# Interface mutations in an antibody Fv against an archaeal ACT domain-containing protein

Target sequence: MENEVVVIAVGKDKPGLVAGVTTMISKLKGNIEEMDQVVLRDVFVMSLLIKFLDSENLREPEELKEALISQGEKIGLKVHIYPLKDL

Starting Fv: VH: QVQLVQSGAEVKKPGASVKVSCKASGYTFTDYDINWMRQAPGQGLEWMGWIWSKYGNPTYADKFQGRVTFTLDTSISTAYMELSRLRSDDTAVYYCARDSNEADYPAVRLDIWGQGTLVTVSS VL: DVVMTQSPLSLPVTLGQPASISCRSSQSSLQNRNGMAIHWYLQKPGQSPQLLIYLESYRFSGVPDRFSGSGSGTDFTLKISRVEAEDVGVYYCMQALQAPFTFGQGTKLEIK

Co-folded model of the target and the binder:
Amino acid sequence: MENEVVVIAVGKDKPGLVAGVTTMISKLKGNIEEMDQVVLRDVFVMSLLIKFLDSENLREPEELKEALISQGEKIGLKVHIYPLKDL
Amino acid sequence: QVQLVQSGAEVKKPGASVKVSCKASGYTFTDYDINWMRQAPGQGLEWMGWIWSKYGNPTYADKFQGRVTFTLDTSISTAYMELSRLRSDDTAVYYCARDSNEADYPAVRLDIWGQGTLVTVSS
Amino acid sequence: DVVMTQSPLSLPVTLGQPASISCRSSQSSLQNRNGMAIHWYLQKPGQSPQLLIYLESYRFSGVPDRFSGSGSGTDFTLKISRVEAEDVGVYYCMQALQAPFTFGQGTKLEIK
Repeated sequence: MENEVVVIAVGKDKPGLVAGVTTMISKLKGNIEEMDQVVLRDVFVMSLLIKFLDSENLREPEELKEALISQGEKIGLKVHIYPLKDL
Repeated sequence: QVQLVQSGAEVKKPGASVKVSCKASGYTFTDYDINWMRQAPGQGLEWMGWIWSKYGNPTYADKFQGRVTFTLDTSISTAYMELSRLRSDDTAVYYCARDSNEADYPAVRLDIWGQGTLVTVSS
Repeated sequence: DVVMTQSPLSLPVTLGQPASISCRSSQSSLQNRNGMAIHWYLQKPGQSPQLLIYLESYRFSGVPDRFSGSGSGTDFTLKISRVEAEDVGVYYCMQALQAPFTFGQGTKLEIK
């Protein structure tokens, strides 16, 4: 199984961002294995280890990446995605 | 005016299926997702799941997995909930509600609700 | 699943007096300063629920300033500073931090 990714979400801190990110991942049928977040001055930073099961995700890997980035921008976050195998 | 209008009340027998519609107006349908809840007579609210209006991906609460299907027809701004193999304890008012998760409100919040659809399951 | 526990379940109040409703989560939030995804809804008699308070403490558009919300850790509170006749109904808290989203049992507010 190589469908694990590290997701980093960064933006200006505001109420609800943790729930916004977890909802975004849940809508894409991602399983959050680990997560942490910190606020550095007024910058929100959240890191997640997410597992996507291929049989449950109907999207191509690039489509999934674009959806994560697009949804992150909707809630004011820049999203970076790193396949765990490439790290 | 932003609103969600649901289909009318239904009476069903055990084992049957029901399909409830939820038509949106006054906003761009694909910008907001649809959640489904139900409320048994005299009881509280129960979340059934959501469907991502832009991508059509549903998520179901485990309790309903395998019996419920959420679908969309974006050409008429309408969401559907179908519940199969009905039982008497599925008697409830079923609600659709849109969730807003914009930049200023990133968490799911159900800001507009449909009027509800009573589904009665009786033998 | 996160269980949301409301108290009281029945709340008779004299018109013009304050009211307070509690909601407790079975699990701690992971959020520090971000606000909790705890929302409050009012279901007036014969109506669908309507959003009152979102993210613990933010009033939804058109909600009077006599409604306020607060919270700390797993404990959340909705307050009405002066109850009016139009406030009658069932109040629900909801957690929207993790699916499945869950509601409290409801608090029925009535005028004595």

The target is an ACT domain-containing protein from a Candidatus Bathyarchaeota archaeon. Numbering is sequential along each chain. Binder residues carry a VH or VL prefix, and unprefixed residues belong to the target.

The site centers on the target helix running from L17 to L28. VH surrounds K27 with aromatic and acidic side chains and reaches Q71, K74 and I75 on a second helix. VL covers the D13 to G16 loop and nearby strand residues. All structures and binding effects described here are computed estimates that experiments have yet to test.

## CDR-H2 and the loops around target G16

The starting design serves as the current lead for VH Y55E + VL F101L. VH Y55 rests against R59, while VL F101 grazes T23. Predicted affinity is about the same, and the lead stays. Neither new side chain holds a steady target contact, which suggests that these two rings contribute little in this background.

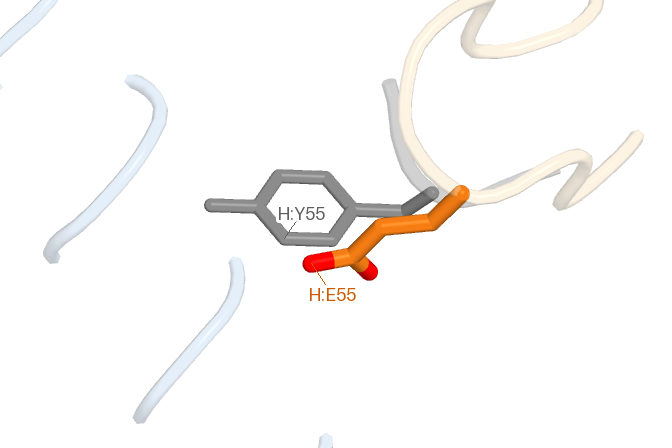
VH Y55E with the old binder laid onto the new pose, the old side chain gray and the new orange; target residues, blue in other close-ups, are too distant to be drawn. These views use one predicted model apiece and draw its polar contacts as dashes; the text counts only contacts that most of the models share.

In VH D33S + VL L55W, the residues replaced form a salt bridge with K27 and lie against P15 and G16, respectively. The variant is predicted to bind far worse. It cannot be placed reliably on the target, so its contacts are unknown. Loss of a charge partner for K27 is a plausible cause, as is crowding of the loop by tryptophan.

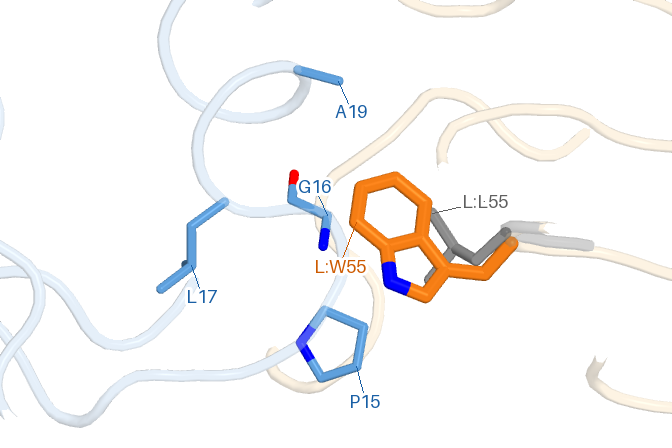
VL L55W, laid onto the earlier design's pose, with target P15, G16, L17 and A19.

VH P106S + VL N32L changes a proline nestled among G16, L17 and I75 and an asparagine in faint contact with Q37. Predicted affinity is lower. The modelled placement is again uncertain. Serine offers less nonpolar surface and more backbone freedom than proline, which may loosen CDR-H3, although the VL mutation could also contribute.

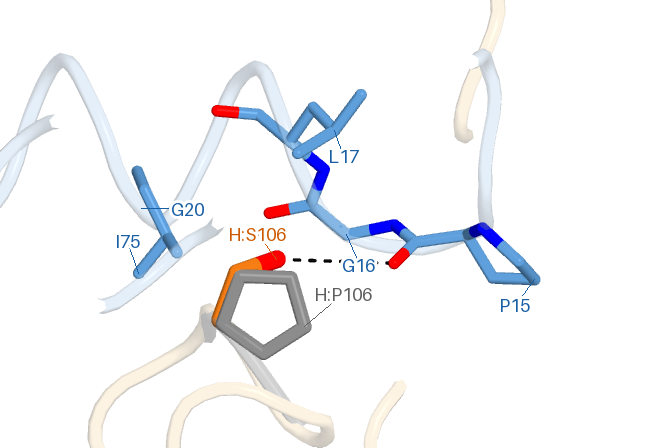
VH P106S beside target G16, L17 and I75.

The next variant is VH W52F + VL G35D. VH W52 contacts K27, L28 and Q71, and VL G35 only brushes G16. This pair is predicted to bind better and becomes the current lead. VH F52 keeps the same partners with a smaller ring, while VL D35 meets P15 and hydrogen-bonds to the G16 backbone. VL R33 gains a salt bridge with D13 and a bond to the K14 backbone, as VL N34 releases D13. Either a better ring fit or the reorganized polar network could explain the gain.

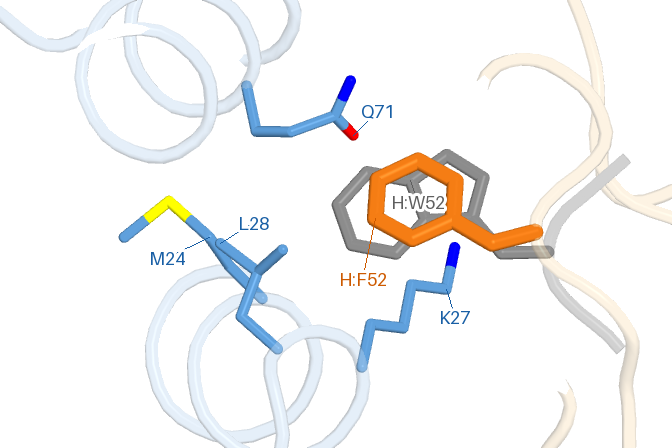
VH W52F among target M24, K27, L28 and Q71.

## CDR-H3 and target I75

VH E102Y + VL Y58R alters two marginal contacts, the glutamate's with K74 and I75 and the tyrosine's with P15. The variant is predicted to bind worse than the current lead. VH Y102 reaches T23, K27 and I75 and VL R58 lies against P15, but VH N101 loses its hydrogen bond to K74. The added packing may not repay that loss or the removal of negative charge near a lysine.

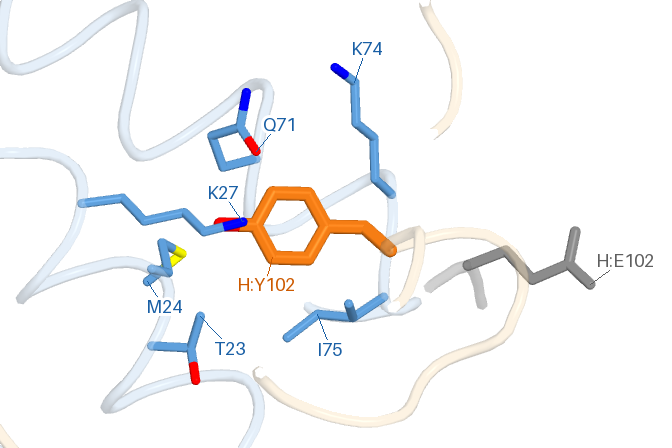
VH E102Y with target T23, K27, K74 and I75.

In VH Y55Q + VH P106M, the outgoing tyrosine touches A67, and the proline sits against K14, G16, L17 and I75. Predicted affinity is much lower. Methionine keeps those neighbors and adds P15, whereas glutamine has no stable partner. VH D31, VH W50 and VH F52 lose contact with K74, T23 and Q71, respectively, suggesting that the longer residue at VH 106 displaces the surrounding loops.

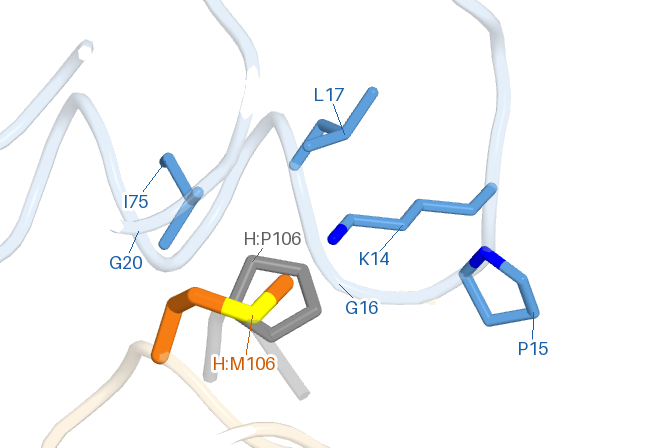
VH P106M against target K14 to L17 and I75.

VH T59R + VH P106E replaces the same proline along with a threonine at the fringe of S26, K27 and K29. This variant, too, is predicted to bind far worse. VH R59 bonds to the S26 backbone, but VH E106 retains only I75, and the same neighboring VH contacts disappear. A carboxylate probably suits this largely nonpolar spot poorly. Serine, methionine and glutamate all accompany predicted losses, pointing to a need for proline, though none is tested alone.

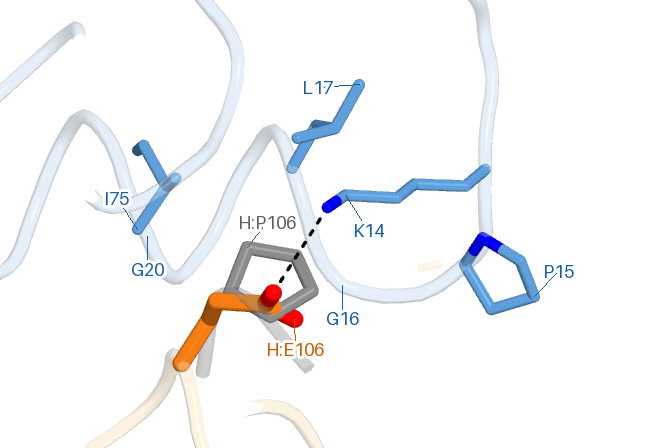
VH P106E with target K14, G16, L17 and I75.

## The VL edge and the two target helices

VL N32T + VL L55Y involves residues that only skim the target, at Q37 and at P15 and G16, respectively. Predicted affinity is essentially unchanged, and neither mutation is kept. VL Y55 settles against P15, while VL T32 stays loosely near V18, M35 and Q37. This edge appears to have room for different side chains.

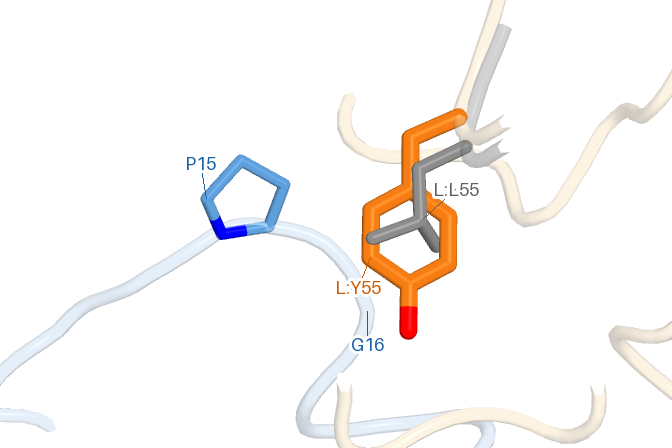
VL L55Y next to target P15 and G16.

VH F52Y + VL S29A adds a hydroxyl to the ring contacting K27, L28 and Q71 and removes one from a serine just within reach of V18. The result is lower predicted affinity. VH Y52 holds only K27, VL A29 has no lasting contact, and VH D31 loses its bond to K74. The hydroxyl may be hard to accommodate near L28, consistent with a site that prefers a compact, nonpolar ring.

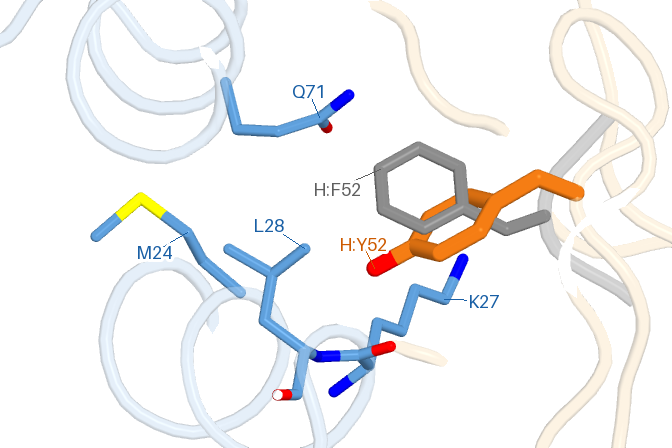
VH F52Y facing target M24, K27, L28 and Q71.

In VH A103E + VL D35N, the original alanine uses its backbone to bond with K14 and K74, and the aspartate engages P15 and the G16 backbone. The variant is predicted to bind about as well as the current lead, which is retained. VH E103 preserves both backbone bonds and adds contact with G76, while VL N35 keeps only a light touch on the loop. Either the aspartate's bond is dispensable or the two mutations offset each other.

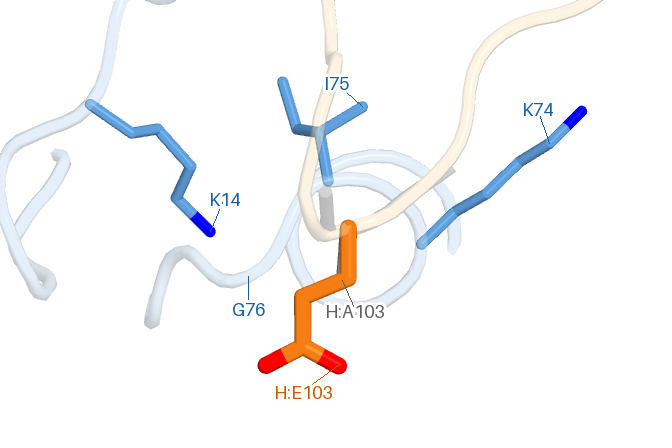
VH A103E near target K14, K74, I75 and G76.

## The helix face from target A19 to K27

VH P58Q + VH V108Y exchanges a proline whose backbone bonds to K29 and a valine resting on T23. Predicted affinity is higher, making this the current lead. VH Q58 keeps the backbone bond, and VH Y108 spans T23 and K27. VH Y55 and VH N57 gain packing with L28 and K29, respectively, although VH D31 and VH N101 lose bonds to K74. The benefit could come from the larger ring or from CDR-H2 settling closer without its proline.

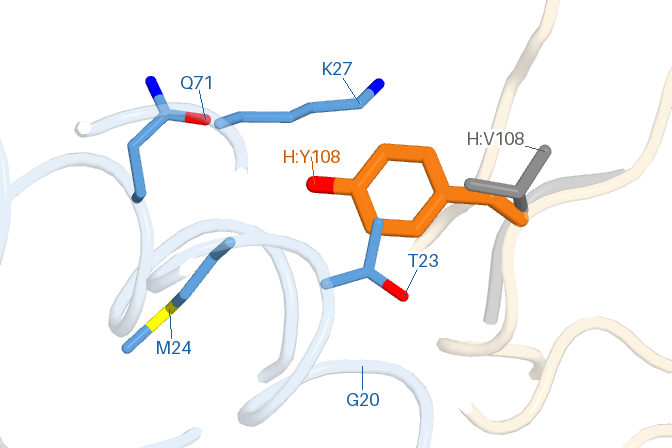
VH V108Y over target G20, T23, M24 and K27.

The variant VH W50S + VL L97M replaces a tryptophan covering T23, S26 and K27 and a leucine that touches A19 and bonds through its backbone to T22. It is predicted to bind much worse. Serine makes no steady contact, methionine merely grazes T22 and I32, and VH Y55 leaves L28 and A67. Removing the broad indole surface probably undermines the grip on the helix, with the lost VL contacts a possible second cause.

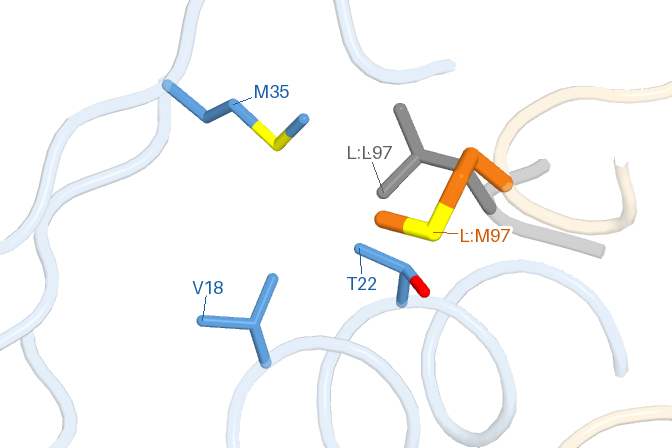
VL L97M, with the old binder laid onto the new pose, near target V18, T22 and M35.

VH E102Q + VH Y108L neutralizes a glutamate at the edge of K74 and replaces the ring lying across T23 and K27. Predicted affinity is far lower. VH Q102 remains marginal, VH L108 keeps only T23, and VH Y55 and VL D35 lose packing with L28 and P15. Leucine may fit poorly, but charge may also matter, since both variants lacking VH E102 fall behind their leads.

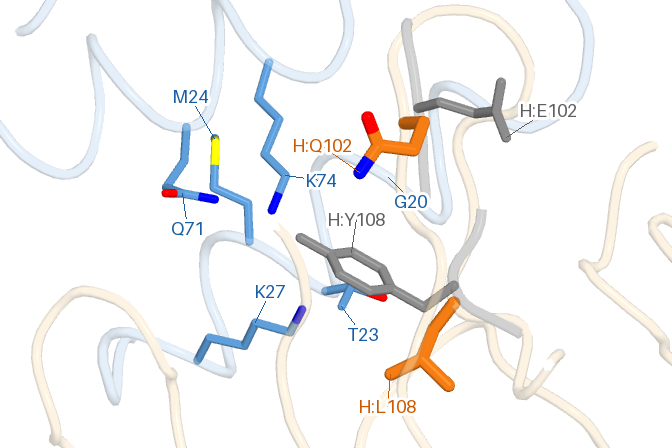
VH Y108L and VH E102Q with target T23, K27, Q71 and K74.

## CDR-H2 and the target loop around L58

In VH Y55F + VL A96I, the tyrosine being replaced lies against L28 and A67, and the alanine lightly touches A19 and T23. The pair is predicted to bind worse. VH F55 keeps A67 but trades L28 for R59, and VL I96 gains no firmer contact. VL L30 loses D36 and Q37, and VL R33 loses its bond to K14, so the bulkier isoleucine may disturb CDR-L1. The contacts do not settle which mutation is responsible.

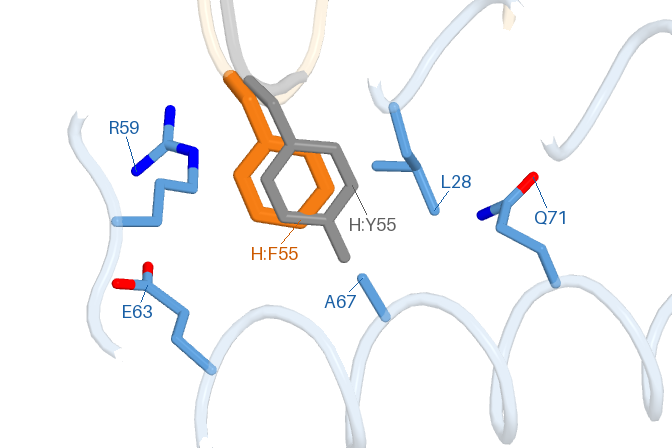
VH Y55F among target L28, R59, E63 and A67.

VH N57I + VH Y108V changes an asparagine that bonds to the K27 backbone and touches K29, and returns the tyrosine on T23 and K27 to the starting valine. This variant is predicted to bind better and becomes the current lead. VH I57 lies against target K29, N57 and L58, while VH V108 only skims the helix. VH D31 regains K74, VH N101 meets I75 and VH A107 meets G16. The wider nonpolar contact at VH 57 is a likely contributor, and tyrosine at VH 108 appears unnecessary here.

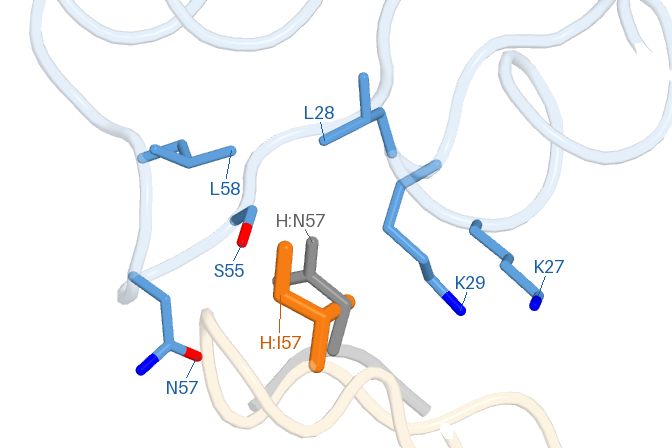
VH N57I with target K27, K29, N57 and L58.

VH I57W + VL L55T replaces that isoleucine, set against target K29, N57 and L58, and a leucine touching P15. Predicted affinity stays level, so the current lead stands. VH W57 contacts target L28 and N57, VL T55 still reaches P15, and the VH D31 bond to K74 is lost. The larger ring seems to exchange contacts without a net benefit.

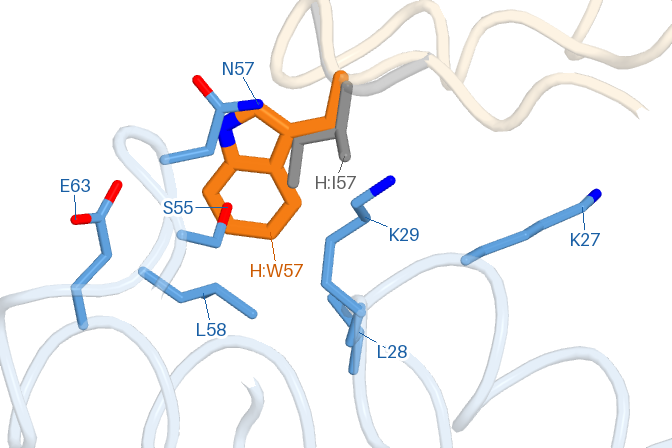
VH I57W beside target L28, K29, N57 and L58.

## The complete interface

The best design carries VH W52F + VH N57I + VH P58Q + VL G35D. It is predicted to bind far better than the start, and its interface is modelled with confidence.

Final Fv: VH: QVQLVQSGAEVKKPGASVKVSCKASGYTFTDYDINWMRQAPGQGLEWMGWIFSKYGIQTYADKFQGRVTFTLDTSISTAYMELSRLRSDDTAVYYCARDSNEADYPAVRLDIWGQGTLVTVSS VL: DVVMTQSPLSLPVTLGQPASISCRSSQSSLQNRNDMAIHWYLQKPGQSPQLLIYLESYRFSGVPDRFSGSGSGTDFTLKISRVEAEDVGVYYCMQALQAPFTFGQGTKLEIK

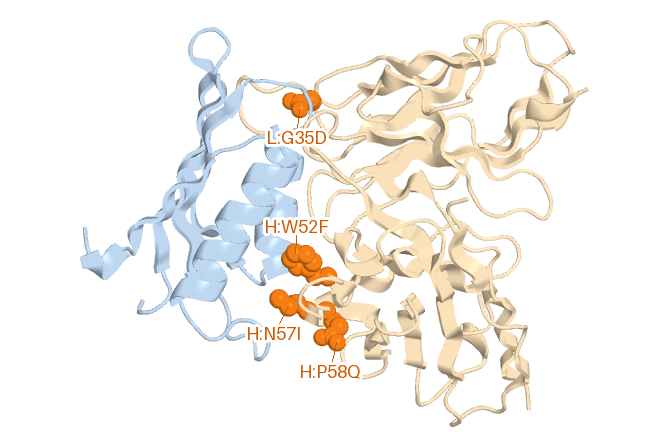
The final complex, with the target pale blue, the binder pale orange and side chains that differ from the start as orange spheres.

The predictions favor a binder that encloses target K27, with acids at VH D33 and VH D99 pairing with its charge and the rings of VH W50 and VH F52 alongside it. Nearby, they favor a hydrophobic residue at VH 57 and retention of VH Y55 against L28, L58 and A67. In CDR-H3, the compact VH P106 fits between the K14 to L17 segment and I75. VH 58 and VH 103 bond through their backbones and keep those bonds with different side chains.

In VL, the favored arrangement pairs VL R33 with D13, places a small polar residue at VL 35 beside G16, and keeps VL L97 against A19. VL 55 accepts leucine, tyrosine or threonine.

Because mutations come in pairs, each single-position preference is an inference. Within that limit, the predictions argue against replacing VH P106, shrinking VH W50, removing the acid at VH D33 or VH E102, and adding a hydroxyl to VH F52. They favor added bulk only where the surrounding packing survives it.